# Interface Mutations in a Minibinder Against a 4Fe-4S Dicluster Protein

The target was a 4Fe-4S dicluster domain-containing protein from Candidatus Methanoliparales, possibly a single domain of it. Its site combined aromatic, aliphatic and polar residues from helices and loops.

Target sequence: MTEKFIFCDIDKCTNCRLCMYACSFIKTKKFSVLKSRIKVLDKEHKTFVAIMCNQCENAPCVTYCPSKALTRNEDGIIIVDKEACTGCGWCIIHCPIGAISMDPDERVVGICDMCDGDPECVKVCSMFANALEVIEGRDRYAIKMHEIGLKIAEELL

Starting binder, 93 residues: SRSRRLKRLIRRLLELIEEALEELGIEMDPEPYEHIKKDAKEKMKNPDLQEEAFMSLYGLIMYMIKISKDPKAARRINRRLMRLYRRYRRVVQ

Backbone model:
């Protein structure tokens, strides 16, 4: 669907979680792990990876949302209609990489939307570990690192 | 020693984070703060990771300053942060 994605270089990620604090703040004005739409996963205290919605081409969360709260905008980014979302959790359970969260206060799901092309998580990470990057096209290194991160996410589910 | 001085600076940054959250009016859930302390404590045990620990905490405070809507408080926090950063520079030179 989209050829732009955020990838995490697992060789650079330090588990500092700045990306999660920035994401939750820009979306909800609070530093919160539970309200973050990006998650830093810890595999055996040795490998860390930040995971966010992959904007899957055949997104089951969009196709099968019972209340039709999940749709794609003109850029192919998955958008949550907060008024339609019932908080049922179907999309969370069936996301293959666990990238969807539930806001515990509003009972509405949170899905990374790329911050309209200007991801706050990438900006804050670039100041220090520089593990996150927006990638276009067919960068073989970025695709490989992205696939490794997705496999880690699937393993930890 | 260099390690002992870096550990002391890291602890001072942890204290500054608490003060910055309060003075800048930024809300943080308890779990993120506990993780920040735990992560810093673990990295302090390895001298090769102490600069990384310092810079991660420094980055968090810089971000809090950037998003602040209180310029006077932000300047106060920034002055304290810069004093710690200058000490850090002297240690790692």
């Amino acid at each position: 669907m989209t050829e732009k994605f955020i990838f995490c270089d697992i060789d650079k990620c330090t588990n500092c979680r700045l990306c999660m604090y920035a994401c939750s703040f820009i979306k909800t004005k609070k530093f919160s792990v539970l309200k973050s739409r990006i998650k830093v996963l810890d595999k055996e205290h040795k490998t860390f990876v930040a995971i966010m919605c992959n904007q899957c081409e055949n997104a089951p969360c969009v196709t099968y949302c019972p209340s039709k709260a999940l749709t794609r905008n003109e850029d192919g980014i998955i958008i949550v209609d907060k008024e339609a979302c019932t908080g049922c959790g179907w999309c969370i359970i069936h996301c293959p990489i666990g990238a969807i969260s539930m806001d515990p206060d509003e009972r509405v799901v949170g899905i990374c939307d790329m911050c309209d092309g200007d991801p706050e998580c990438v900006k804050v990470c670039s100041m220090f570990a520089n593990a996150l990057e927006v990638i276009e096209g067919r960068d073989r290194y970025a695709i490989k690192m992205h696939e490794i991160g997705l496999k880690i996410a699937e393993e930890l589910l | 020693s260099r390690s002992r001085r870096l550990k002391r600076l890291i602890r001072r940054l942890l204290e500054l984070i608490e003060e910055a959250l309060e003075e800048l009016g930024i809300e943080m859930d308890p779990e993120p703060y506990e993780h920040i302390k735990k992560d810093a404590k673990e990295k302090m045990k390895n001298p090769d990771l102490q600069e990384e620990a310092f810079m991660s905490l420094y980055g968090l405070i810089m971000y809090m300053i950037k998003i602040s809507k209180d310029p006077k408080a932000a300047r106060r926090i920034n002055r304290r942060l810069m004093r710690l950063y200058r000490r850090y520079r002297r240690v790692v030179q």

The binder's loop at positions 26–29 ran alongside target K30, F31 and S32. Its second helix faced target T14, R17 and Y21, and its third covered target L18, A22, F25, F31, V124 and F128.

All structures and binding effects were computed predictions, and experiments might disagree with them. Each variant was made by mutating the best binder so far, called the parent, and was compared with it.

## 1. I26->L + I36->T + D39->Y

In the starting binder, I26 rested on target F31, I36 lay against target Y21, and D39 grazed target N15. Replacing all three was predicted to be deleterious. L26 additionally reached target F25, and Y39 met target N15 and C16, but T36 nearly lost target Y21. Uncovering that ring may have outweighed the gains, although no mutation was isolated.

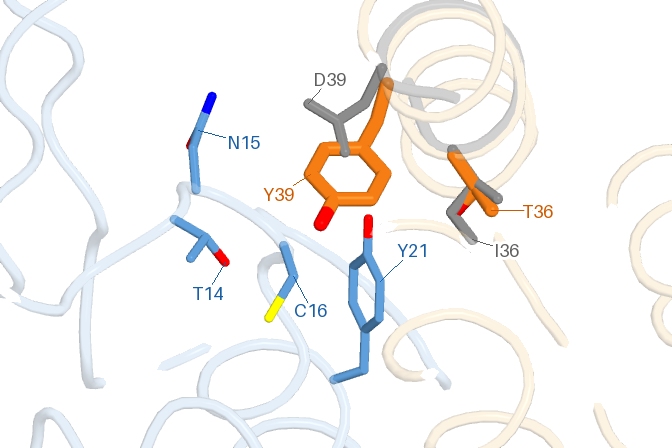
D39->Y and I36->T, with old side chains gray, new ones orange, and target T14, N15, C16 and Y21 blue. Here and below, any dashes link polar atoms that lie close in one sampled model; the discussion ignores those that don't recur across predictions.

## 2. H35->Y + G59->T + Y63->F

Binder H35 hydrogen-bonded to target R17, G59 scarcely reached target L18, and Y63 sat among target A22, F31 and V124 while hydrogen-bonding to target E120. The combination was predicted to be beneficial and became the parent. Y35 lay against target R17 and hydrogen-bonded to the backbone and side chain of target N15. T59 contacted target L18 and M127, while F63 kept its nonpolar neighbours but left target E120. Filling the space beside glycine plausibly helped, but the credit could not be divided.

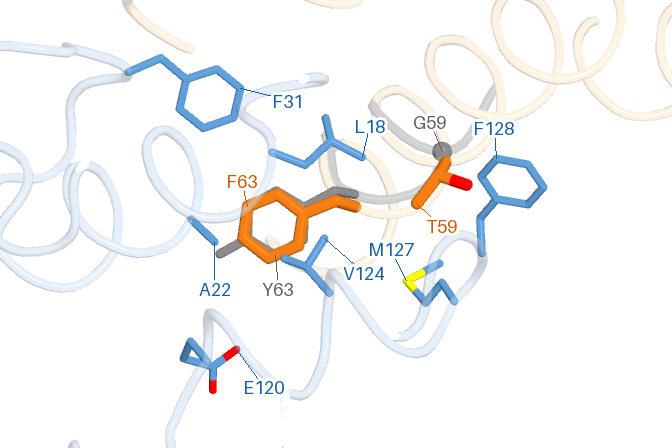
Y63->F and G59->T with target L18, A22, F31, E120, V124, M127 and F128.

## 3. Y35->W + S56->A

The parent's Y35 engaged target N15 and R17, while its S56 brushed target T14, C16, L18 and F128. These mutations were predicted to be neutral and were not kept. W35 lay against both of tyrosine's partners without hydrogen bonds, and A56 remained peripheral. The larger ring perhaps compensated for the missing bonds.

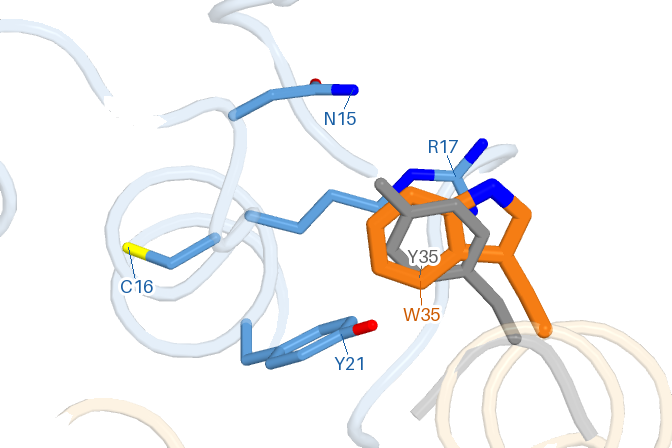
Y35->W beside target N15, C16, R17 and Y21.

## 4. D29->E

Binder D29 made a salt bridge with target K30, a hydrogen bond to target S32 and a main-chain hydrogen bond with target F31. Lengthening it was predicted to be neutral, so the parent stood. E29 kept both hydrogen bonds but approached the like-charged target D105. Binder E27 took over the salt bridge, suggesting a roughly even exchange.

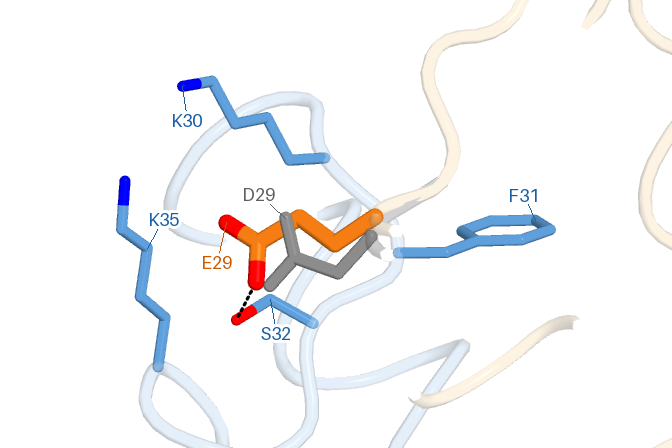
D29->E beside target K30, F31, S32 and K35.

## 5. E52->W + F63->M + K66->H

Along the binder's third helix, E52 touched target T14, F63 nestled against target A22, F31 and V124, and K66 paired with target E120 near target K123. This variant was predicted to be strongly deleterious. No reliable bound arrangement emerged, leaving its contacts unknown. Losing an aromatic ring and a salt bridge together was one possible cause.

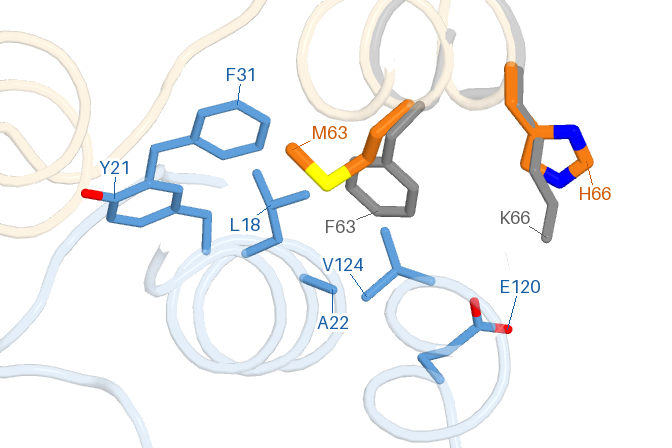
F63->M and K66->H laid onto the parent's pose, with target L18, Y21, A22, F31, E120 and V124.

## 6. K43->E

From the binder's second helix, K43 donated a hydrogen bond to the backbone of target T14. Reversing its charge was predicted to be strongly deleterious. E43 found no lasting partner, and binder Y35 lost its bonds to target N15. A carboxylate cannot donate to a backbone carbonyl, and its negative charge may have unsettled the neighbouring contacts.

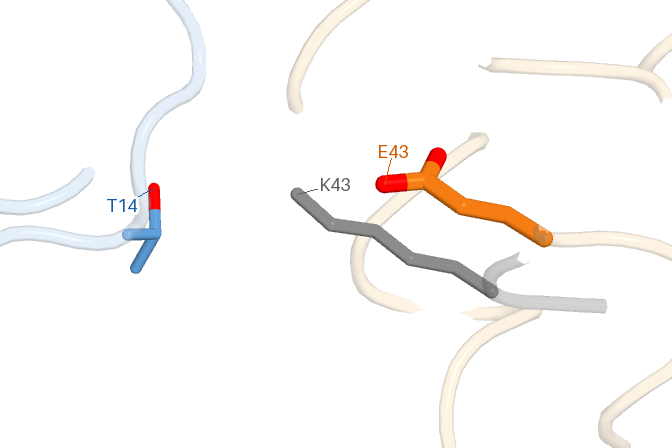
K43->E beside target T14.

## 7. D39->Y

Binder D39, which only skimmed target N15, was now mutated alone. The effect was predicted to be neutral, and aspartate stayed. Y39 settled against target N15 and C16, while binder K43 lost its bond to target T14. That bond thus appeared replaceable, pointing toward charge as the problem in variant 6.

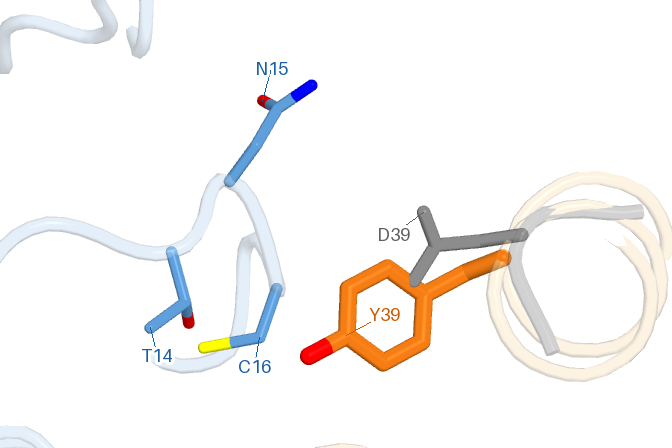
D39->Y with target T14, N15 and C16.

## 8. S56->A

On the third helix, binder S56 made glancing contact with target T14, C16, L18 and F128. Removing its hydroxyl was predicted to be neutral and left the parent unchanged. A56 still brushed target C16 and L18, and binder E52 reached target F128. The hydroxyl probably contributed little.

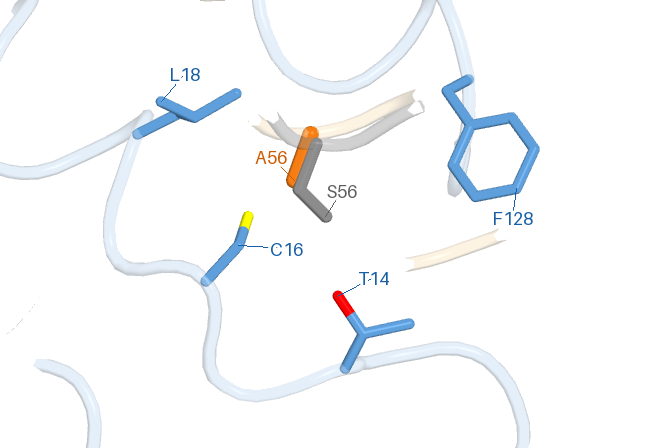
S56->A with target T14, C16, L18 and F128.

## 9. S56->Q

The same loosely engaged serine was exchanged for the longer glutamine. This too was predicted to be neutral and was not adopted. Binder Q56 met target C16 and F128, but K43 lost its bond to target T14 and M62 left target M127. The gains and losses may have cancelled.

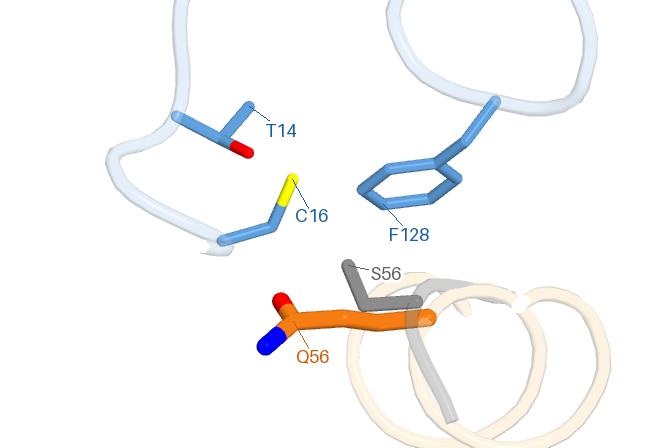
S56->Q near target T14, C16 and F128.

## 10. E52->K

Binder E52 rested against target T14. Lysine here was predicted to be deleterious. K52 contacted target F128 instead, so the cost may have come from leaving the threonine or from the reversed charge; the contacts did not settle which.

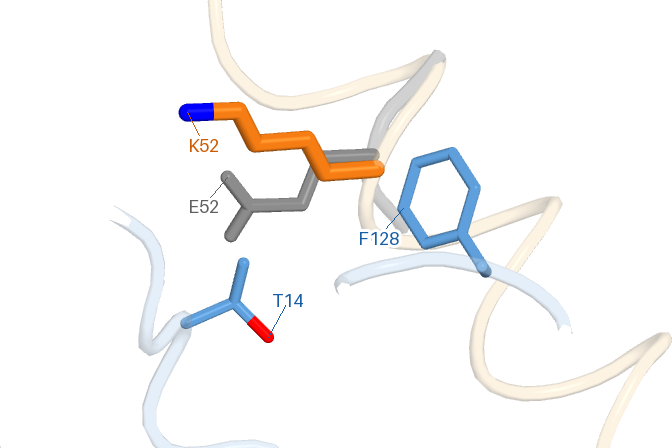
E52->K with target T14 and F128.

## 11. E27->D + I36->E

Binder E27 shared a main-chain hydrogen bond with target F31, and I36 covered target Y21. Together, the mutations were predicted to be strongly deleterious. D27 kept its bond, and E36 gained a salt bridge to target R17 and a hydrogen bond to target Y21. However, binder Y35 and K43 lost their bonds to target N15 and T14. As in variant 1, a more polar residue at position 36 may have seated the second helix poorly.

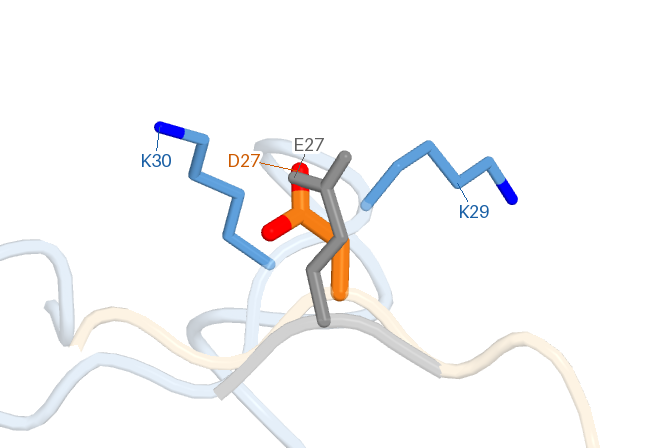
E27->D beside target K29 and K30.

## 12. K43->Q + L60->D + I67->Y

In the parent, K43 bonded to target T14, L60 contacted target L18 and F31, and I67 touched target F25 and F31. The triple mutation was predicted to be strongly deleterious, and the binder could not be placed with confidence. Burying a charged aspartate against nonpolar residues was a likely cause, though the other mutations could have contributed.

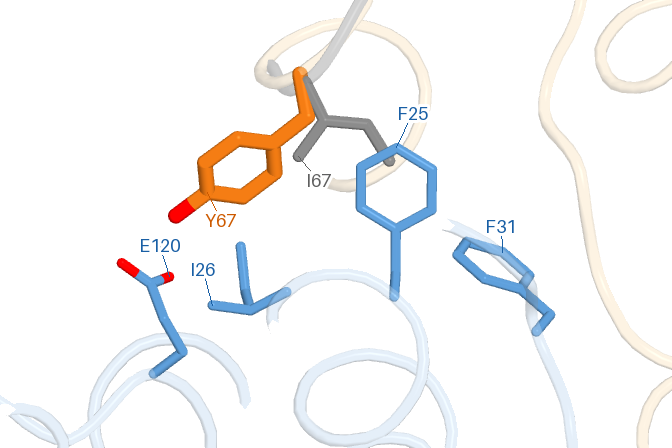
I67->Y laid onto the parent's pose, with target F25, I26, F31 and E120.

## 13. I67->V

Binder I67 lay against the rings of target F25 and F31. Trimming it by one carbon was predicted to be beneficial, and this variant became the parent. V67 retained only target F25, which binder I26 and F63 now also reached, while binder E52 gained target F128. The smaller side chain apparently let its neighbours close around target F25.

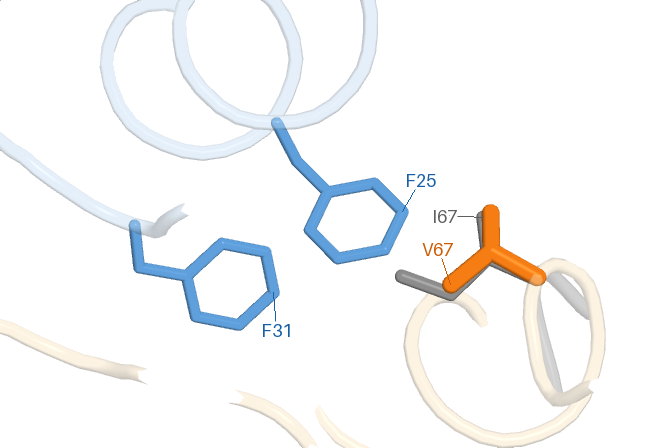
I67->V with target F25 and F31.

## 14. D29->Y + D39->S + K43->S

Binder D29 engaged target K30, F31 and S32, D39 grazed target N15 and C16, and K43 bonded to target T14. Relative to the new parent, this set was predicted to be deleterious. Y29 reached target K35 and hydrogen-bonded to target D105, but gave up the salt bridge to target K30 and the bond to target S32. Neither serine held a persistent contact. The lost polar interactions probably outweighed the new ones.

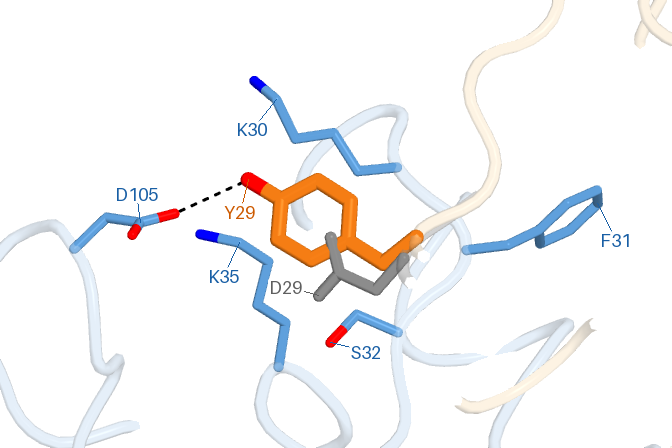
D29->Y with target K30, F31, S32, K35 and D105.

## 15. D29->W + E31->D

Binder D29 and E31 formed salt bridges with target K30 and R17, respectively. Changing both was predicted to be strongly deleterious. W29 spread over target K30, K35, P104 and D105 and kept its main-chain bond to target F31, but D31 disengaged and binder Y35 lost one bond to target N15. Extra bulk seemed a poor substitute for two charge pairs.

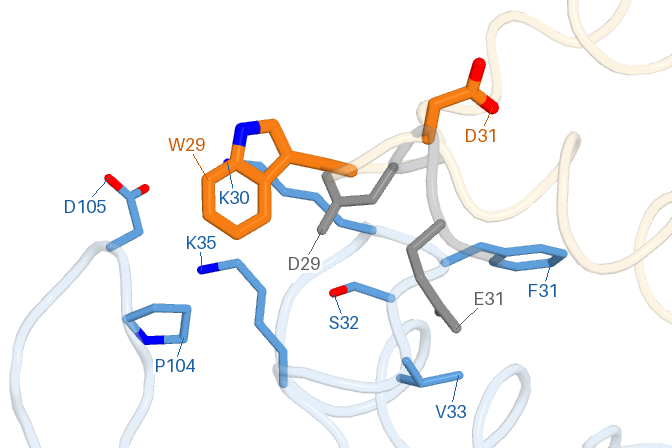
D29->W and E31->D with target K30, F31, S32, V33, K35, P104 and D105.

## 16. M28->I + Y35->S + S56->W

Binder M28 touched target F31, Y35 engaged target N15 and R17, and S56 skimmed target C16 and L18. The variant was predicted to be deleterious. I28 kept its contact, and W56 lay against target L18 and F128 while bonding to the backbone of target C16. S35, however, hardly reached target R17, and binder K43 and E52 both left target T14. Removing the ring at position 35 or crowding position 56 could have been responsible.

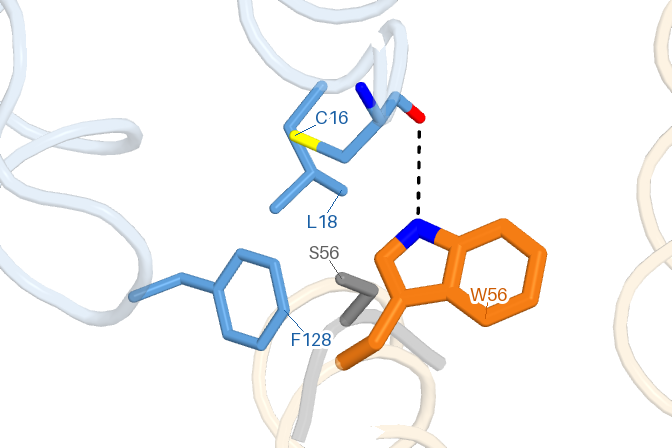
S56->W with target C16, L18 and F128.

## 17. I26->L + D29->E

In the binder's loop, I26 touched target F25 and F31, while D29 engaged target K30, F31 and S32. The pair was predicted to be beneficial and was carried forward. L26 kept both aromatic partners, E29 kept the hydrogen bonds, binder E27 assumed the salt bridge to target K30, and binder P32 gained target V33. Since D29->E alone had been neutral, the benefit may have depended on leucine, the inherited V67 or their combination.

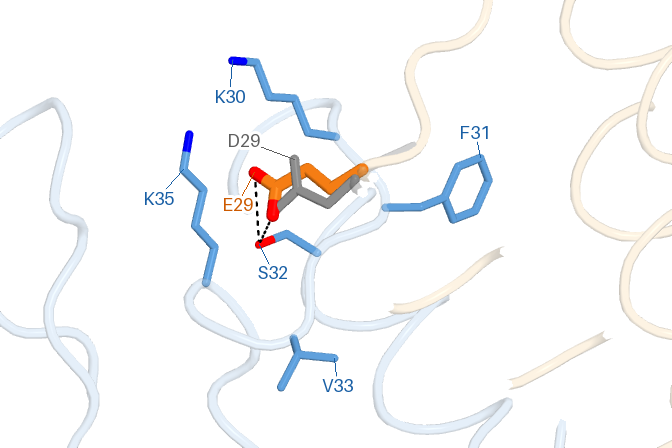
D29->E with target K30, F31, S32, V33 and K35.

## What the target favored

Variant 17 was the best design overall, and its accumulated mutations, I26->L + D29->E + H35->Y + G59->T + Y63->F + I67->V, were predicted to be strongly beneficial relative to the start, with a confidently modelled interface.

Final binder: SRSRRLKRLIRRLLELIEEALEELGLEMEPEPYEYIKKDAKEKMKNPDLQEEAFMSLYTLIMFMIKVSKDPKAARRINRRLMRLYRRYRRVVQ

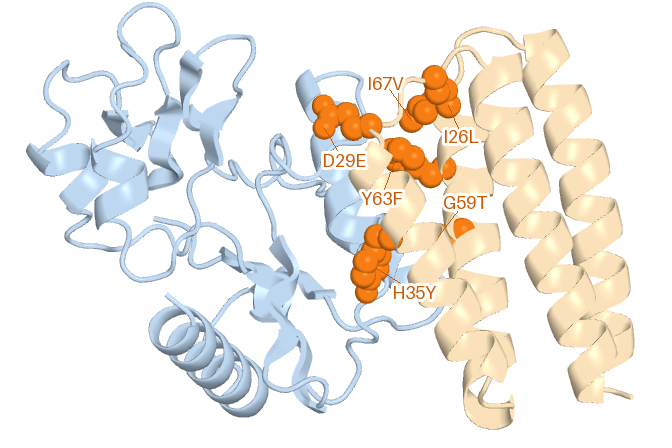
The final complex, with the target pale blue, the binder pale orange and side chains differing from the start as orange spheres.

The predictions favored a nonpolar core, with binder L21, L26, M28, F63, M64 and V67 gathered around target F25 and F31, and binder T59 and L60 covering target L18. Valine suited position 67 better than isoleucine, the only benefit traced to a single mutation. In the binder's loop, the preferred designs paired the backbone at positions 27 and 29 with target F31 and offered acidic side chains to target K30 and S32. Along the second helix, they kept tyrosine or tryptophan at 35 by target N15 and R17, isoleucine at 36 on target Y21, and lysine at 43 near target T14.

Binder position 39 tolerated tyrosine, and 56 tolerated alanine or glutamine, without predicted gain. The predictions disfavored charge reversal at 43 and 52. Less certainly, because the mutations came in groups, they disfavored polar residues at 36, aspartate at 60, serine at 35 and bulky aromatics at 29.